The starting design is a 77-residue helical minibinder, modelled against a type I restriction endonuclease from Burkholderiales, possibly a single domain of the enzyme.

Target sequence: MAQNTNEAFSRVKIDAQLRDEGWDVLDTNAVRFEYVLPDRTKADYVLCDRNGRALAVIEAKKASINPTEAEAQAKGYAEQLHVPYIFLANGDEIRFWEWQREAFPRVVKTFFSQGDLERRAATAQVKRDPMTVPVDRRIVERDYQIDCIDTLDLPWNFRTS

Starting design: NEEEEEEEEDKNISYKYLKFILEIIEELERFLENGSMPKEEIRHIVNDLIKILERYKKHPRVKYLIRLLYRILAKLQ

Co-folded model of the target and the binder:
Amino acid sequence: MAQNTNEAFSRVKIDAQLRDEGWDVLDTNAVRFEYVLPDRTKADYVLCDRNGRALAVIEAKKASINPTEAEAQAKGYAEQLHVPYIFLANGDEIRFWEWQREAFPRVVKTFFSQGDLERRAATAQVKRDPMTVPVDRRIVERDYQIDCIDTLDLPWNFRTS
Amino acid sequence: NEEEEEEEEDKNISYKYLKFILEIIEELERFLENGSMPKEEIRHIVNDLIKILERYKKHPRVKYLIRLLYRILAKLQ
């Protein structure tokens, strides 16, 4: 099997997955590739908003790494960058983690677009009370991809809790 | 001094990523020569890289990388 080539080409798969969602990995304002942190460790990708502010970190780990260790590394990066979102990806599976609010990552089908991450950040800050926020039809629950797998987002806090 | 070329490369384009792409191209050429990867897989990777680079096809370094990628595609015919 091509283990070494799988790791290198898993990064290309991640880059293609990001491109499919509109990310430009070459644009240093939108994506920081192999970004060196203050403690001299390196985040594989940092996804930024339209103003260049960090929103998420991507940890691109091969399958041989302990999942708990990969989560801990990504969490350390997210803490230093002050970002609320983590993606854990290996070119096949993508996991999304709002690490300050959720104990575990969950599998997602795609990376989220820049606009999606911006909306999620704004929505989380505003809380789910429609009385306190001007309702915009574009950001109501249809933006959440609420097919049969959205129960993880609904059960514990978004409207009634 | 050594700073003048780096200033040209820092216009929002990721120099680190371009170096990564070059390394990938070198590995792909090695696999093409020794037959250790199916040609169809190499084609998919090359096409993905071209799509990622396409927006910057006028940049001299990107133009060079795209040329190398098309050269690989030609060898797959």

The binder's second and third helices lie against a target helix bearing F9, V12, D15, A16 and R19. Binder loops around S14 and Y56 meet the target loop from D24 to T28. Below, residues are the binder's unless marked as the target's, and each variant is compared with its parent, the best design so far. All structures and binding effects are computed, and only experiment could confirm them.

The first variant carries I13K and I52L, where I13 rests on target L26 and I52 on target D15. Predicted affinity falls sharply. K13 shifts to target T28, L52 adds target R19, and N12 and S14 lose their backbone-to-backbone hydrogen bonds with the target loop. That lost pairing may explain the fall, though either mutation could cause it.

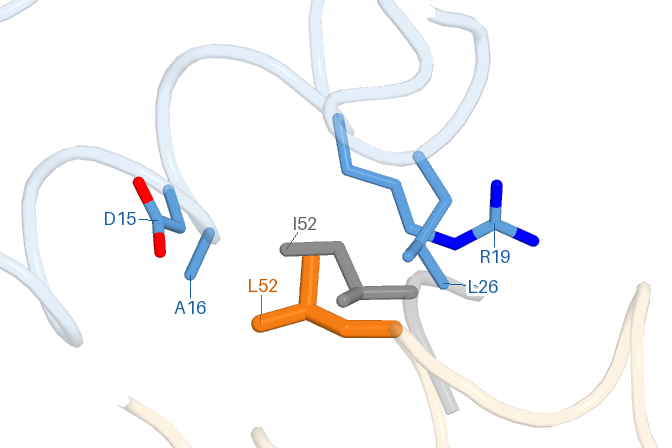
I52L near target D15, A16, R19 and L26, with the old side chain gray, the new one orange and target residues blue. These views use one predicted model apiece and draw its polar contacts as dashes; the text goes by what most predictions agree on, which may be fewer bonds.

K16H alters a lysine bonded to the backbone of target E34, while Y56V replaces a tyrosine that hydrogen-bonds to target D24 and lies against target L26. The variant is predicted to bind much more weakly. H16 still bonds to target E34, but V56 only grazes target L26, suggesting that valine is too short to span this loop.

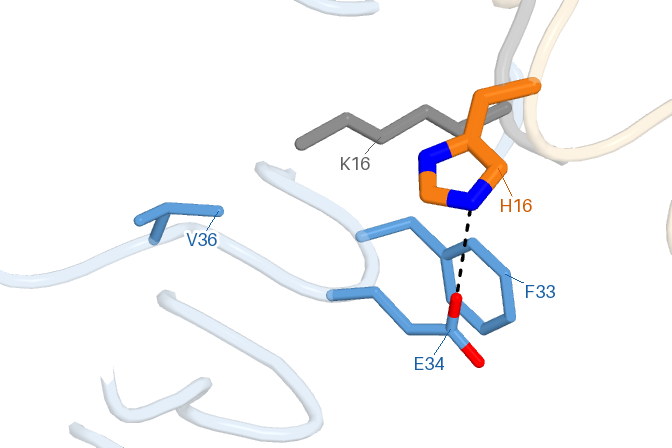
K16H beside target F33, E34 and V36.

I13M and L28P change residues touching target L26 and F9, respectively. By the model, this variant is far less likely to bind, and it cannot be placed reliably. Proline lacks a backbone amide hydrogen and probably disrupts the second helix.

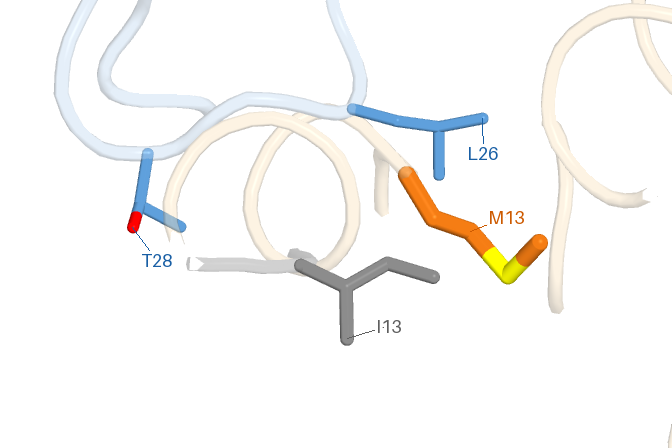
I13M near target L26 and T28, with the variant overlaid on the parent's pose.

I24V shortens a side chain touching target A8, F9 and V12, and L68R changes one with no lasting target contact. Predicted affinity rises, and both mutations are carried forward. V24 keeps target F9 and V12, while R68 stays off the interface. The contacts do not explain the gain.

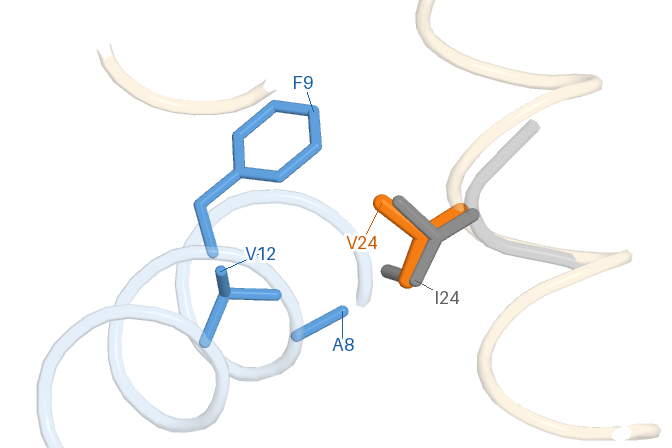
I24V against target A8, F9 and V12.

Next, K51Y replaces a lysine lying against target R19, and Y56R replaces the tyrosine on target D24 and L26. This variant is predicted to bind more tightly and becomes the parent. Y51 spreads over target A16, R19 and D20, hydrogen-bonding to the last. R56 takes over R55's salt bridge to target D24, and E54 pairs with target R19. Broader packing and rearranged charges may both contribute.

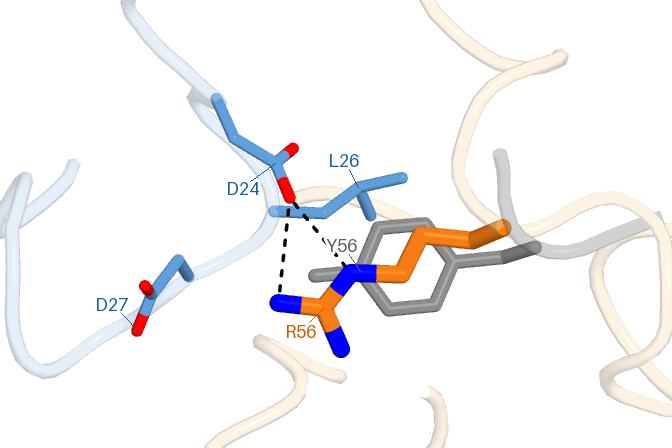
Y56R beside target D24, L26 and D27.

E9A lies away from the interface, whereas R55P removes an arginine that sits near the like-charged target R19 and bonds to the backbone of target G22 and W23. Predicted affinity is essentially unchanged, so the parent stays. P55 rests on target R19 and D24, and relief of repulsion may offset the lost bonds.

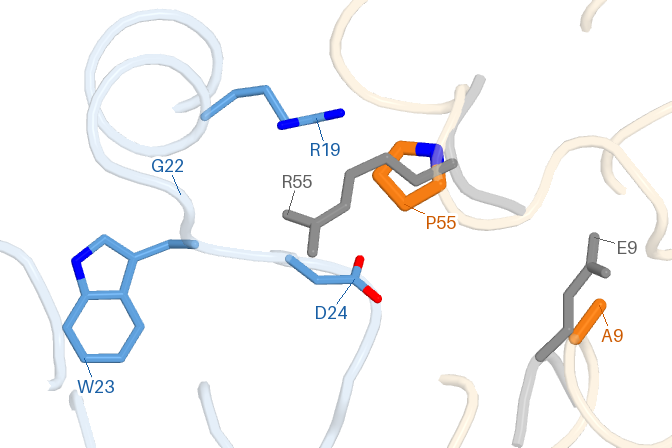
R55P, made with E9A, near target R19, G22, W23 and D24.

I13A and L28P alter the contacts with target L26 and F9. Predicted affinity drops steeply, and again no dependable pose emerges. The shared helical proline is the likeliest cause, although it is never tested with I13 intact.

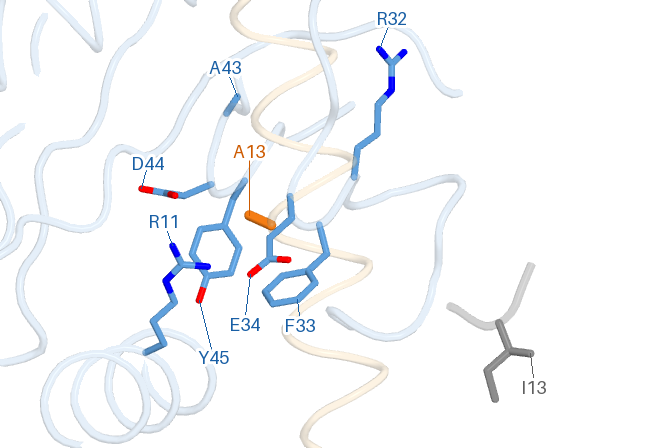
I13A overlaid on the parent's pose, with target R11, R32, F33, E34 and neighbors.

Y17H changes a ring that bonds to target D15 and touches target V25, L26 and F33; F20D changes one on target A8 and F33. The variant is about as likely to bind, by the model. H17 preserves the hydrogen bond and most of the packing. The binder's D20 forms a salt bridge with target R11 but approaches target E34, so attraction and repulsion may cancel.

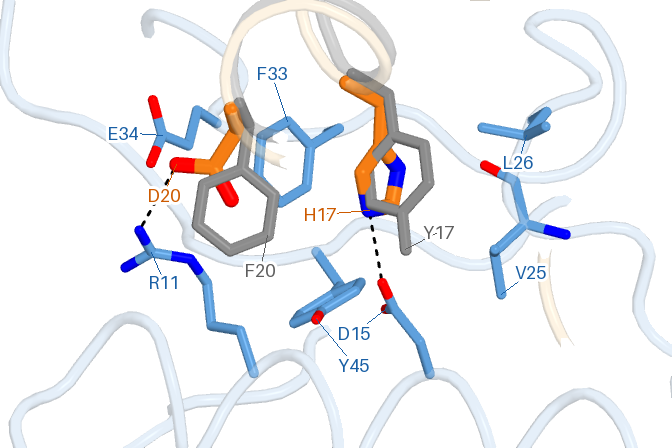
Y17H and F20D among target R11, D15, V25, L26, F33 and E34.

K16G removes the side chain reaching target F33 and E34, and R56Y replaces the arginine paired with target D24. Predicted affinity holds steady. G16 makes little contact, Y56 covers target D24 and L26, and R55 resumes its salt bridge. Position 16 thus seems tolerant, which points to Y56V as the source of the earlier loss.

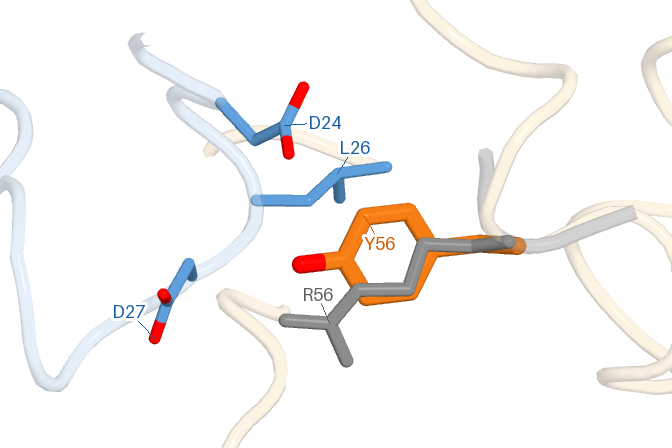
R56Y beside target D24, L26 and D27.

L18A and L49E replace leucines on target L26 and V12, respectively. This variant is predicted to bind more weakly. A18 loses contact, while E49 stays on target V12 but brings its charge near target D15. An acid at this nonpolar contact, close to another acid, is plausibly costly.

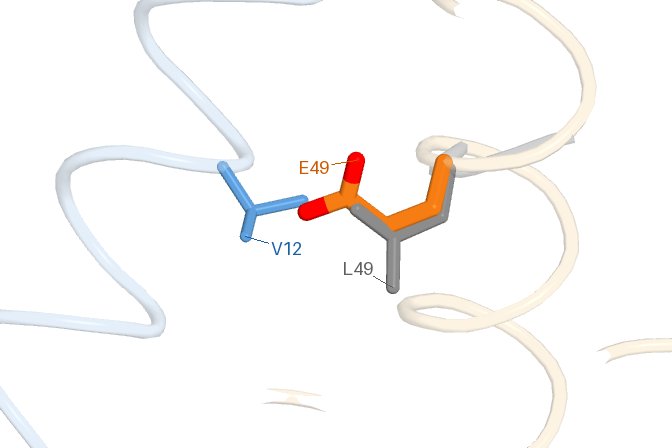
L49E at target V12, with the parent overlaid on the new pose.

L18A, trimming the leucine on target L26, is next paired with R55Y, at the arginine touching target R19, G22 and W23. Predicted affinity barely moves. A18 just brushes target L26, Y55 covers target R19, G22 and D24, and R56 gains a salt bridge to target D27. Unless these contacts compensate for L18A, the preceding loss came mainly from L49E.

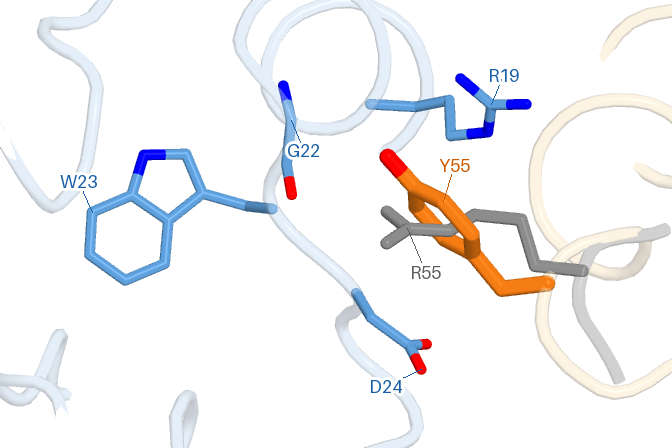
R55Y near target R19, G22, W23 and D24.

L18R changes the same leucine on target L26, and F20Y modifies the ring on target A8 and F33. Predicted binding is comparable to the parent's. R18 still reaches target L26, presumably through its aliphatic stem, and Y20 keeps target F33.

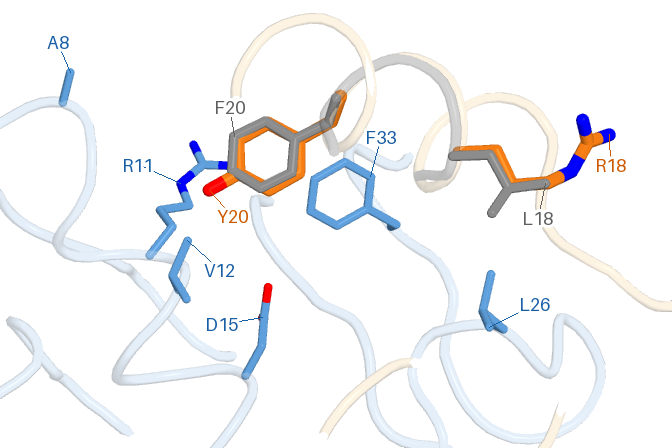
F20Y and L18R among target A8, R11, V12, D15, L26 and F33.

H44E alters a residue without lasting target contact, and Y51F deletes the hydroxyl from the ring bonded to target D20. The model finds no appreciable change in affinity. E44 skims target K13, and F51 retains the packing on target A16, R19 and D20, so the hydrogen bond appears dispensable.

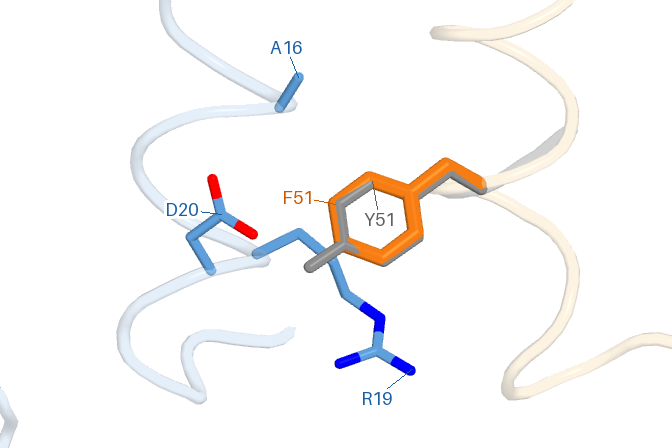
Y51F against target A16, R19 and D20.

Y17M replaces the tyrosine bonded to target D15, and E54M the glutamate paired with target R19. The variant is predicted to bind about equally well. Both polar interactions vanish, but M17 still touches target D15, V25, L26 and F33, suggesting that filling this pocket suffices.

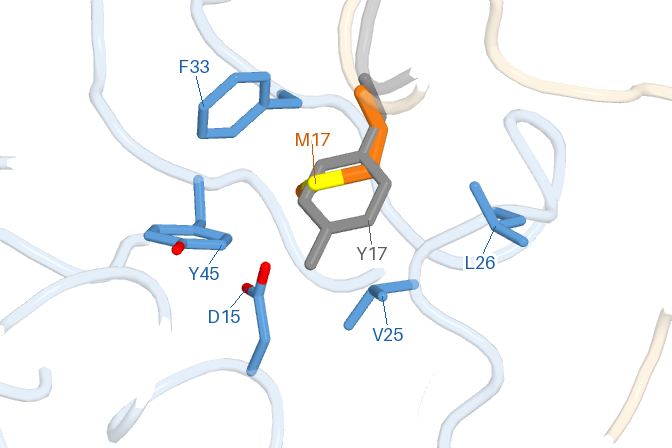
Y17M among target D15, V25, L26 and F33, with the parent overlaid on the new pose.

F20V shrinks the residue on target A8 and F33, while L49I reshapes the one on target V12. Predicted affinity stays level. V20 keeps target F33 and I49 keeps target V12, so neither site seems to demand an exact shape.

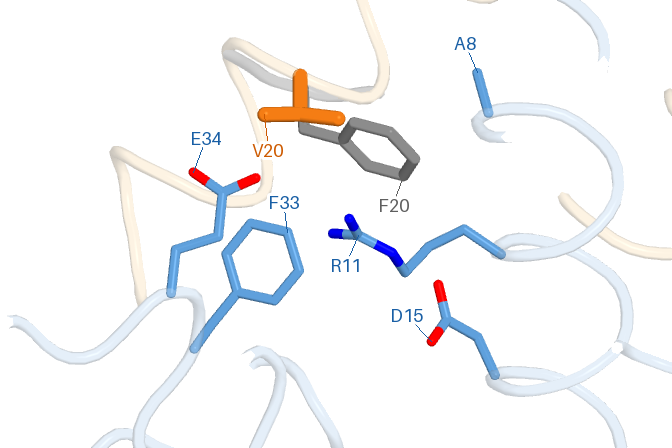
F20V near target A8, R11, D15, F33 and E34.

L49V shortens the leucine on target V12, and Y51E replaces the ring over target A16, R19 and D20. Again, predicted binding is little altered. V49 holds its contact, while E51 touches only target R19, whose positive charge may make up for the lost packing.

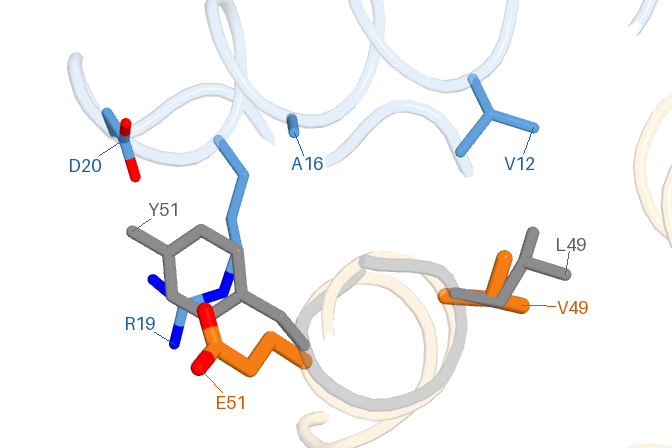
Y51E and L49V near target V12, A16, R19 and D20.

V24M lengthens the residue on target F9 and V12, and Y51D replaces the ring spanning target A16 to D20. The variant is less likely to bind, by the model. M24 and I52 lose target V12, and D51 touches only target R19. Glutamate at 51 is tolerated with similar losses, so aspartate's shorter reach or methionine's fit may be responsible.

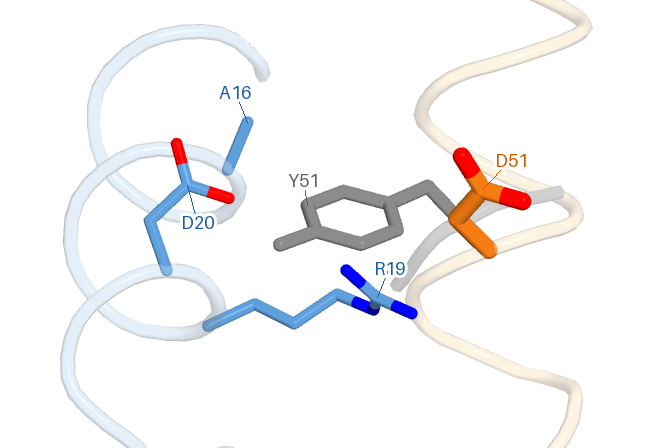
Y51D near target A16, R19 and D20.

N12L changes a residue whose backbone bonds to target T28, and R55L replaces the arginine beside target R19. Predicted affinity is much the same. L12 keeps those bonds, which need no particular side chain, and L55 lies on target R19 and D24.

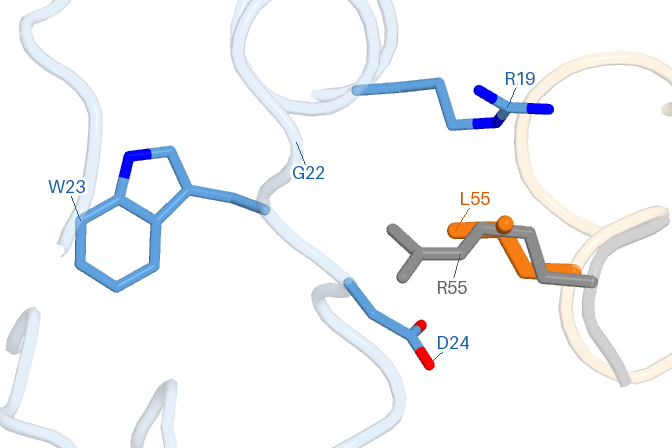
R55L near target R19, G22, W23 and D24.

The best design overall therefore carries I24V, K51Y, Y56R and L68R. It has a confidently modelled interface and is predicted to bind more tightly than the starting design.

Final design: NEEEEEEEEDKNISYKYLKFILEVIEELERFLENGSMPKEEIRHIVNDLIYILERRKKHPRVKYLIRRLYRILAKLQ

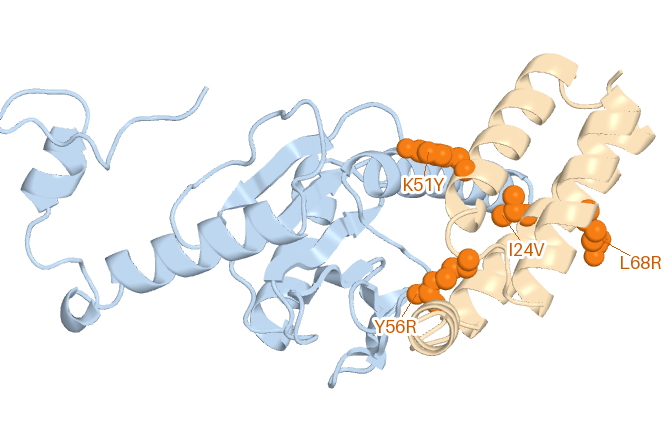
The final complex, with the target pale blue, the binder pale orange and the side chains that differ from the start as orange spheres.

For this target, the predictions favor nonpolar cover over target F9 and V12, supplied by V24, L28, F31, M37, I45, I52 and a leucine, isoleucine or valine at 49. They also favor backbone pairing of positions 12 and 14 with target T28 and L26, with I13 retained because every variant replacing it fares poorly, albeit always alongside another mutation. Position 17 suits tyrosine, histidine or methionine in the pocket by target V25, L26 and F33. Position 56 suits arginine or tyrosine, long enough to reach target D24 and L26. Tyrosine at 51 covers target A16, R19 and D20, though phenylalanine and glutamate are tolerated, and positions 16, 18, 20, 54 and 55 allow considerable freedom. The changes to avoid, each inferred from paired mutations, are proline at 28, valine at 56, an acid at 49, and methionine at 24 together with aspartate at 51.